# Mutational analysis of a nanobody against a gar cystatin domain

The target is a cystatin domain-containing protein from Lepisosteidae.

Target sequence: APEPISTSDPGARHAADFAMQVHNELSKNEYAFRIIRIESASFEMFPPSRVEYFLTAEVGRTVCRNEQGLNPSGCALQSGADAKTVVCRFVVLAVPNSSVPSHLLEDQCQ

Starting nanobody, numbered sequentially along the chain: QVQLQESGGGLVQPGGSLRLSCAASGTISDFRVLGWYRQAPGKERELVASISRYGIIFYAESVEGRFTISRDNVKNTLYLQMNSLKPEDTAMYYCRDYTTGSWGQGTQVTVSS

Backbone model:
Amino acid sequence: APEPISTSDPGARHAADFAMQVHNELSKNEYAFRIIRIESASFEMFPPSRVEYFLTAEVGRTVCRNEQGLNPSGCALQSGADAKTVVCRFVVLAVPNSSVPSHLLEDQCQ
Amino acid sequence: QVQLQESGGGLVQPGGSLRLSCAASGTISDFRVLGWYRQAPGKERELVASISRYGIIFYAESVEGRFTISRDNVKNTLYLQMNSLKPEDTAMYYCRDYTTGSWGQGTQVTVSS
Repeated sequence: APEPISTSDPGARHAADFAMQVHNELSKNEYAFRIIRIESASFEMFPPSRVEYFLTAEVGRTVCRNEQGLNPSGCALQSGADAKTVVCRFVVLAVPNSSVPSHLLEDQCQ
Repeated sequence: QVQLQESGGGLVQPGGSLRLSCAASGTISDFRVLGWYRQAPGKERELVASISRYGIIFYAESVEGRFTISRDNVKNTLYLQMNSLKPEDTAMYYCRDYTTGSWGQGTQVTVSS
């Protein structure tokens, strides 16, 4: 079973950012979403080096249009009457501290 | 609660084919993500293939080009078509539901001459 880890864990943070990028690339949303906060993180090891991260994150719609290759971390959140936030669950396969590409195994938002 | 039942394993010669099935009971949902894992004797369990709700497919390098994952949402069944089997593919094969973290009981695949 997955074990809890700090939501500040660098691996968990990197996995969440990766998942957000892939989510935006695959979605048909007009505006890109970005991570507001990671609500919970857990992981499961698959030795020698693979990790599956299970993440729950609050994400928000930004003012940036959802374009291929966009990095939403620099985009301001929409606010006021236009504010939209949702909670997403992500499962990410990763090899921490490595250039090996991660894979998004699950993407489930409100 | 989701229950998973694998089938389709067996003994096959190198170069042969098998088709594994994983029947999921409980719910029919586009949100269900299932993955195939395997565990050879003396080795750790490893992810072989998975398919996400958006249709994102992952294959381990050792099986890419030889295995094909697919799913039938009407039957709530996940499949793994295994072609060009090698002795190194010998393992117990498990499916997994990522929503619950549940494992199936496994089906044995043995590739030997």

All structures and binding changes described here are computed predictions, not measurements.

## Step 1

After p.Phe31Leu + p.Arg53Gly + p.Ile56Leu, the binder is predicted to hold the target more loosely than the parent, the best design so far, which is kept. In the parent's CDR2, Arg53 lies against target Asp107 and hydrogen-bonds to its backbone, while Ile56 rests on target Leu26. Phe31, in CDR1, has no stable partner. Glycine removes a contacting side chain, a plausible cost, but the variant cannot be placed reliably and no mutation is isolated.

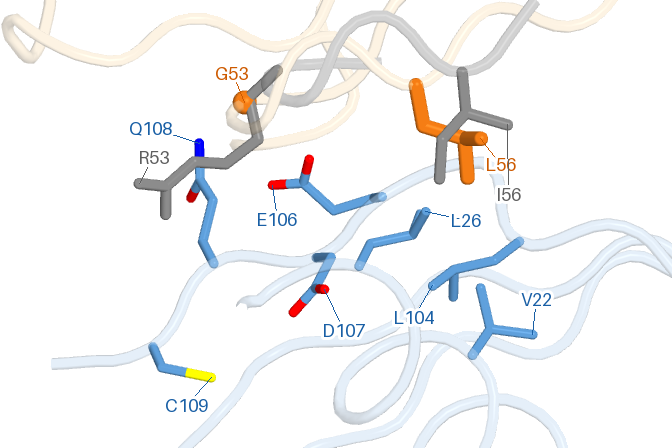
p.Ile56Leu and p.Arg53Gly, with old side chains in gray, new ones in orange and target residues, including Leu26 and Asp107, in blue. Only one of the repeated predictions is pictured each time, with dashes for its possible hydrogen bonds; the text follows the consensus of the predictions, so the two can differ.

## Step 2

The binding prediction for p.Ser50Ile + p.Phe58Tyr is a loss, and the parent stays. Binder Ser50 originally grazes target Leu105, and Phe58 sits against target Leu93 and His103. A branched side chain and an added hydroxyl may fit this largely nonpolar patch poorly, although the new binding geometry is too uncertain to tell.

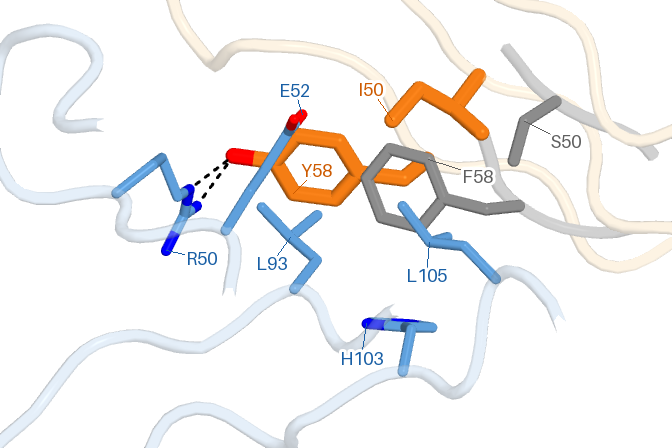
p.Phe58Tyr and p.Ser50Ile near target Leu93, His103 and Leu105.

## Step 3

In terms of predicted binding, p.Phe31Ile + p.Ser52Gln + p.Tyr98Trp is a large setback and is discarded. In the parent, target Leu105 supports Tyr98 of CDR3 and is brushed by Ser52 of CDR2. Enlarging both side chains could crowd that leucine, but the variant has no dependable placement to confirm this.

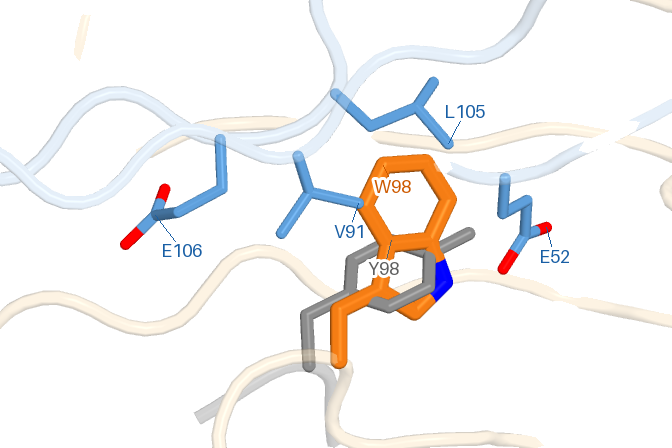
p.Tyr98Trp, superimposed on the parent's pose, near target Val91, Leu105 and Glu106.

## Step 4

With p.Phe31Arg + p.Thr99Glu, the binder is expected to grip less tightly than the parent, which is retained. Thr99 in CDR3 initially skims target Arg89 and Gln108. Glutamate could in principle pair with that arginine, but no credible complex emerges to show such a bridge. Either new charge might cost more in lost hydration than it recovers.

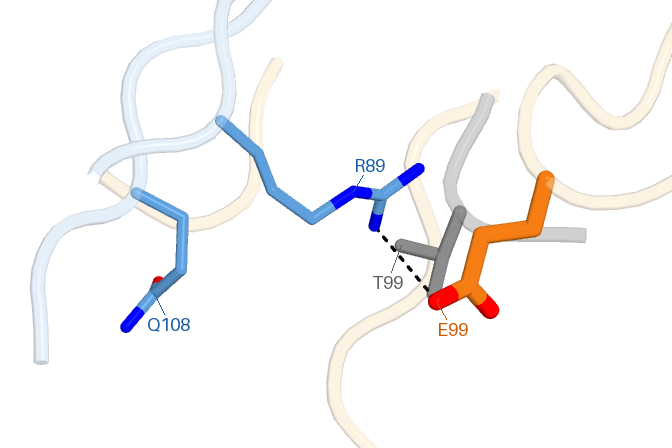
p.Thr99Glu beside target Arg89 and Gln108.

## Step 5

The computed result for p.Phe31Ile + p.Val33Leu + p.Tyr98Asp is a loss of binding, leaving the parent in place. Beforehand, Val33 in CDR1 meets target Glu106, and binder Tyr98 meets target Leu105. Aspartate replaces an aromatic ring with a negative charge near a leucine and a glutamate, while Leu33 needs more room than valine. Either could hurt, though the new contacts are unresolved.

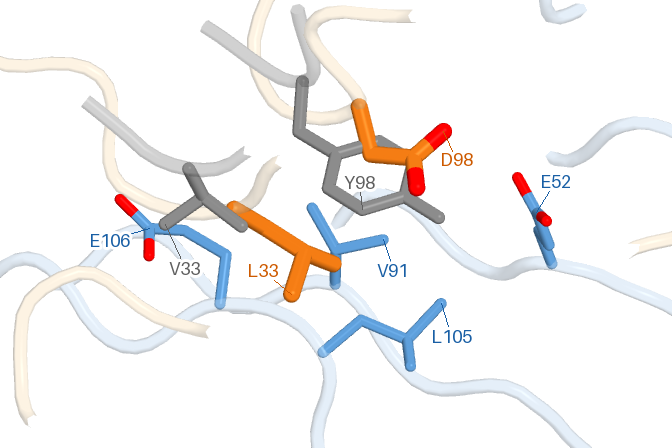
p.Tyr98Asp and p.Val33Leu, overlaid on the parent's pose, near target Leu105 and Glu106.

## Step 6

For modelled binding, p.Ser50Trp + p.Phe58Leu falls far behind the parent and is dropped. The largest side chain replaces a small one beside target Leu105, and the ring lying on target Leu93 and His103 disappears. The variant's orientation is uncertain. As in step 2, the result may reflect limited space at binder position 50, a preference for Phe58, or both.

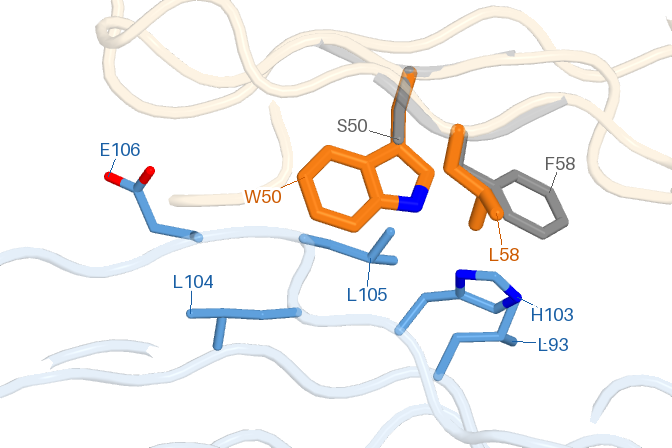
p.Phe58Leu and p.Ser50Trp, laid onto the parent's pose, near target Leu93, His103 and Leu105.

## Step 7

After p.Val33Gly + p.Tyr54His + p.Ile57Thr, the binder is predicted to hold the target more tightly, and it becomes the parent. Where Val33 leaned on target Glu106, Gly33 hydrogen-bonds to it through the binder's backbone. Tyr54 lay against target Leu26 and Asp107, whereas His54 hydrogen-bonds to Asp107. Binder position 57 has no lasting contact before or after, and Tyr98 now also reaches target Val91. Removing the valine side chain may let the main chain approach this acidic strand, but the credit belongs to the mutations jointly.

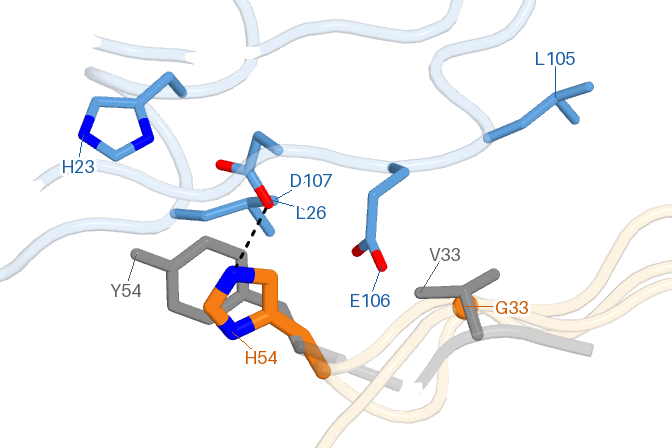
p.Tyr54His and p.Val33Gly near target Leu26, Glu106 and Asp107.

## Step 8

The binding prediction for p.Gly33Trp + p.His54Asn + p.Ile56Tyr is a large loss, so none is carried forward. The mutations alter the binder residues that hydrogen-bond to target Glu106 and Asp107, along with the isoleucine on target Leu26. Tryptophan may obstruct the close approach that glycine permits, although without a trustworthy complex this remains an inference.

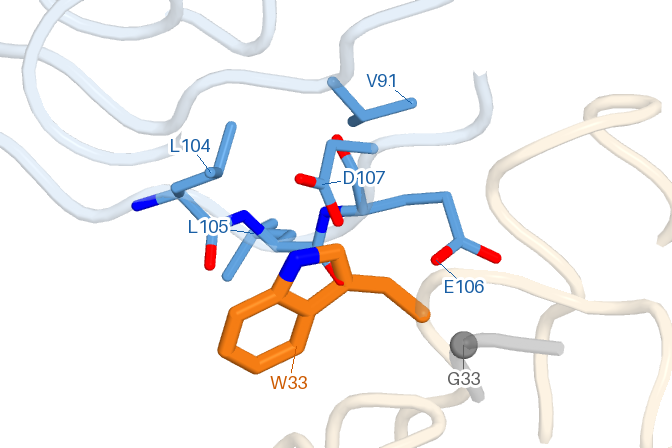
p.Gly33Trp, superimposed on the parent's pose, near target Leu105, Glu106 and Asp107.

## Step 9

In terms of computed binding, p.Phe31Leu + p.Ile51Met improves on the parent and replaces it. Neither binder position, in CDR1 and CDR2 respectively, touches the target consistently before or after, so the contacts do not explain the gain. An indirect effect on loop shape is possible.

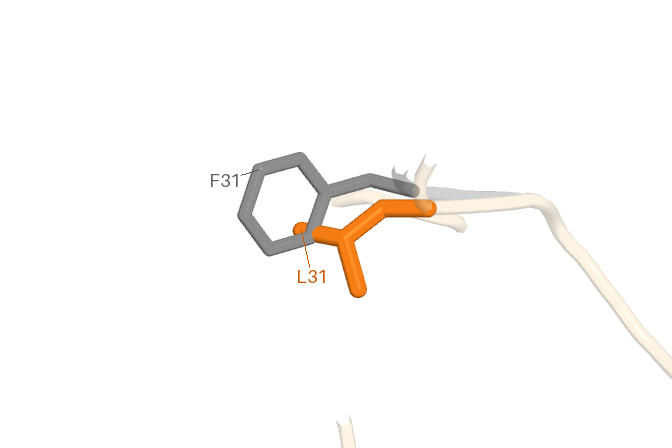
p.Phe31Leu, with no target residue close enough to be drawn.

## Step 10

With p.Arg53Lys, the binder is expected to grip more tightly than the parent, and the mutation is adopted. Arg53 spreads across target Glu106, Asp107 and Gln108, whereas Lys53 settles on Asp107 and hydrogen-bonds to its backbone. Elsewhere, the backbone of binder Leu31 gains a hydrogen bond to target Gln108 as binder Thr99 loses its own. Framework residues Glu46 and Trp103 come to rest on target Pro47 and Phe46, respectively. Lysine keeps a positive charge beside the acidic strand, and its smaller tip may let the whole binder seat better.

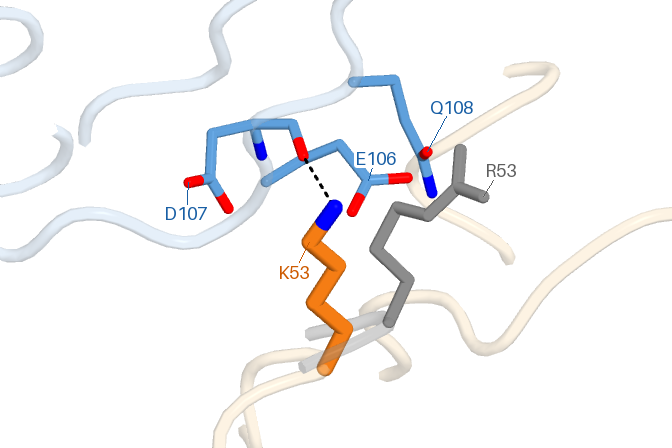
p.Arg53Lys beside target Glu106, Asp107 and Gln108.

## Step 11

The computed result for p.Tyr98Thr is a large loss of binding, and the parent keeps its tyrosine. The ring covers target Val91, Leu105 and Glu106, while threonine only grazes these and target Phe54. Binder Leu31 also loses its bond to target Gln108, and binder Glu46 leaves target Pro47. Threonine is probably too short to fill this mostly hydrophobic site.

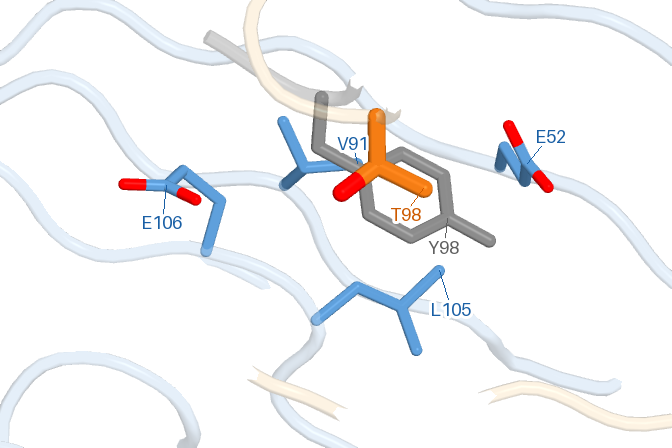
p.Tyr98Thr near target Glu52, Val91, Leu105 and Glu106.

## Step 12

For predicted binding, p.Leu31Ile + p.Lys53Arg + p.His54Tyr is a setback, and the parent stands. Ile31 keeps only a faint contact with target Gln108, which now hydrogen-bonds to binder Thr99 instead. Arg53 still touches target Asp107 but lacks lysine's bond to its backbone. Tyr54 reproduces histidine's contacts with target Leu26 and Asp107. The lost hydrogen bonds may contribute, but their effects cannot be separated here.

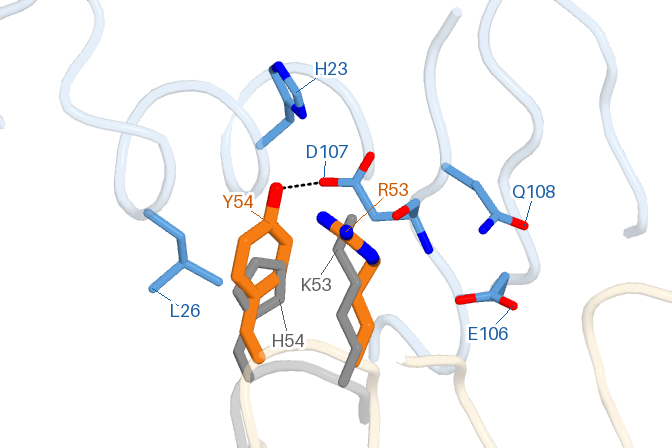
p.His54Tyr and p.Lys53Arg near target Leu26, Asp107 and Gln108.

## Step 13

After p.Gly33Gln + p.His54Tyr, the modelled hold on the target is far looser than the parent's, and the variant is set aside. Gln33 lies on target Glu106 and bonds to the backbone of Asp107, but glycine's main-chain bond to Glu106 is gone. Tyr54 keeps histidine's partners and adds target Ser27. Meanwhile, binder Leu31 loses its bond to target Gln108, and binder Glu46 its contact with target Pro47. The larger side chains may gain local contacts at the expense of overall fit.

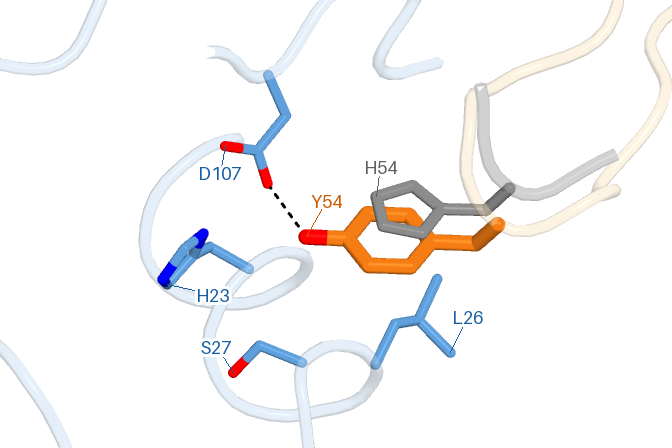
p.His54Tyr near target His23, Leu26, Ser27 and Asp107.

## Step 14

The binding prediction for p.Lys53Arg + p.His54Tyr is a large loss, so the parent is unchanged. Both new binder residues preserve the packing and hydrogen bonding to target Asp107, and Tyr54 still meets target Leu26, so the contacts leave the decline unexplained. Step 12 carries the same pair and loses less, suggesting that p.Leu31Ile is not the cause of that setback.

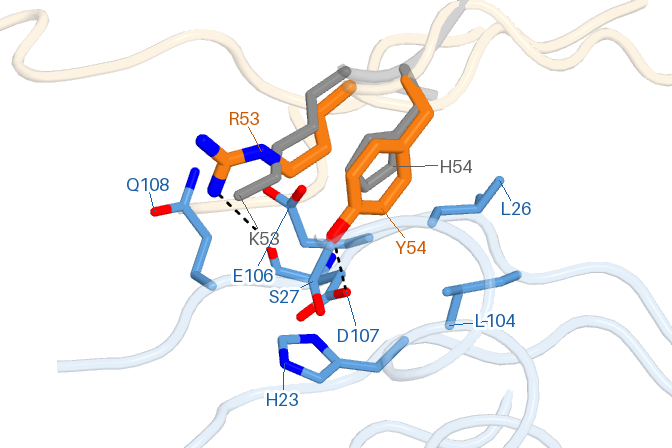
p.His54Tyr and p.Lys53Arg near target Leu26, Ser27, Glu106 and Asp107.

## Step 15

In terms of modelled binding, p.Arg32Lys falls behind the parent and is not kept. Arg32 in CDR1 only brushes target Glu106 and Gln108, and lysine retains just the light touch on Glu106. The links from binder Leu31 to target Gln108 and from binder Glu46 to target Pro47 disappear. Since the charge is conserved, arginine's reach or shape may help to position the loop.

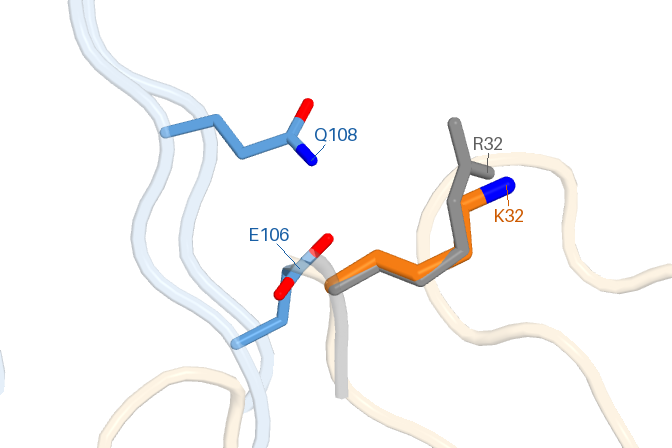
p.Arg32Lys beside target Glu106 and Gln108.

## Step 16

With p.Tyr98Phe, the binder is predicted to hold on more loosely than the parent, which is retained. Phenylalanine still covers target Val91, Leu105 and Glu106, yet framework Glu46 and Trp103 part from target Pro47 and Phe46. The tyrosine hydroxyl therefore seems to matter, perhaps for the binder's orientation, although no hydrogen bond from it to the target is identified.

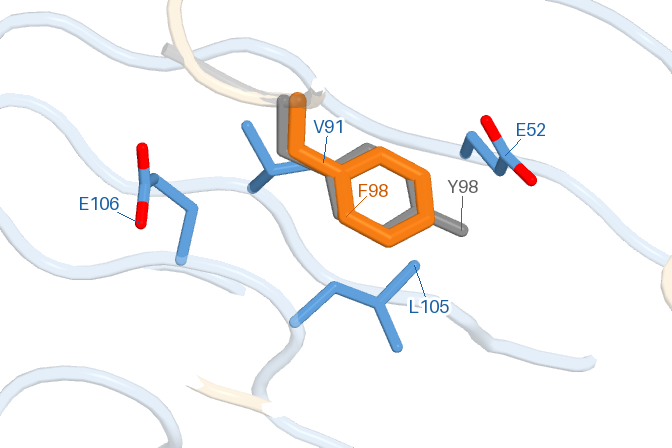
p.Tyr98Phe near target Glu52, Val91, Leu105 and Glu106.

## The resulting design and the target's preferences

The best design is that of step 10, which is predicted to bind far better than the starting nanobody. It carries p.Phe31Leu + p.Val33Gly + p.Ile51Met + p.Arg53Lys + p.Tyr54His + p.Ile57Thr.

Final sequence: QVQLQESGGGLVQPGGSLRLSCAASGTISDLRGLGWYRQAPGKERELVASMSKHGITFYAESVEGRFTISRDNVKNTLYLQMNSLKPEDTAMYYCRDYTTGSWGQGTQVTVSS

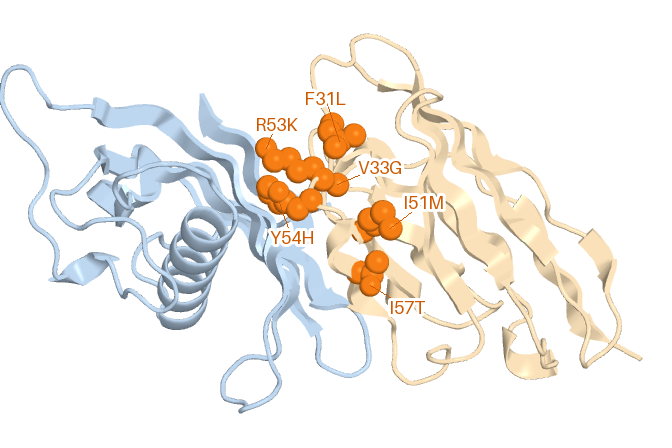
The whole final complex, with the target in pale blue, the binder in pale orange and side chains that differ from the start as orange spheres.

The predictions favor a binder that hydrogen-bonds along the target strand from Glu106 to Gln108. The backbones of binder Leu31, Gly33 and Thr99 take part, with Thr99 also bonding to target Arg89, while Lys53 and His54 engage target Asp107. Single mutations support lysine over arginine at position 53 and the reverse at 32. Glycine at 33 and histidine at 54 are supported only in combination with other changes.

They also favor aromatic and aliphatic side chains over the target's nonpolar surfaces. Binder Tyr98, on target Val91 and Leu105, appears to need both its ring and its hydroxyl. Phe58 covers target Arg50, Leu93 and His103, Leu47 meets target Leu93, and Ile56 meets target Leu26. Binder Arg96 forms salt bridges with target Glu44 and Glu52, while framework Tyr37, Glu44, Glu46 and Trp103 gather around target Phe46 and Pro47. Arg96 and the framework contacts are never mutated, so their importance is untested.

The predictions argue against replacing binder Tyr98 and, less directly, against adding bulk at positions 33 and 50 or restoring tyrosine at 54. Even conservative exchanges that preserve local contacts can weaken predicted binding to this target.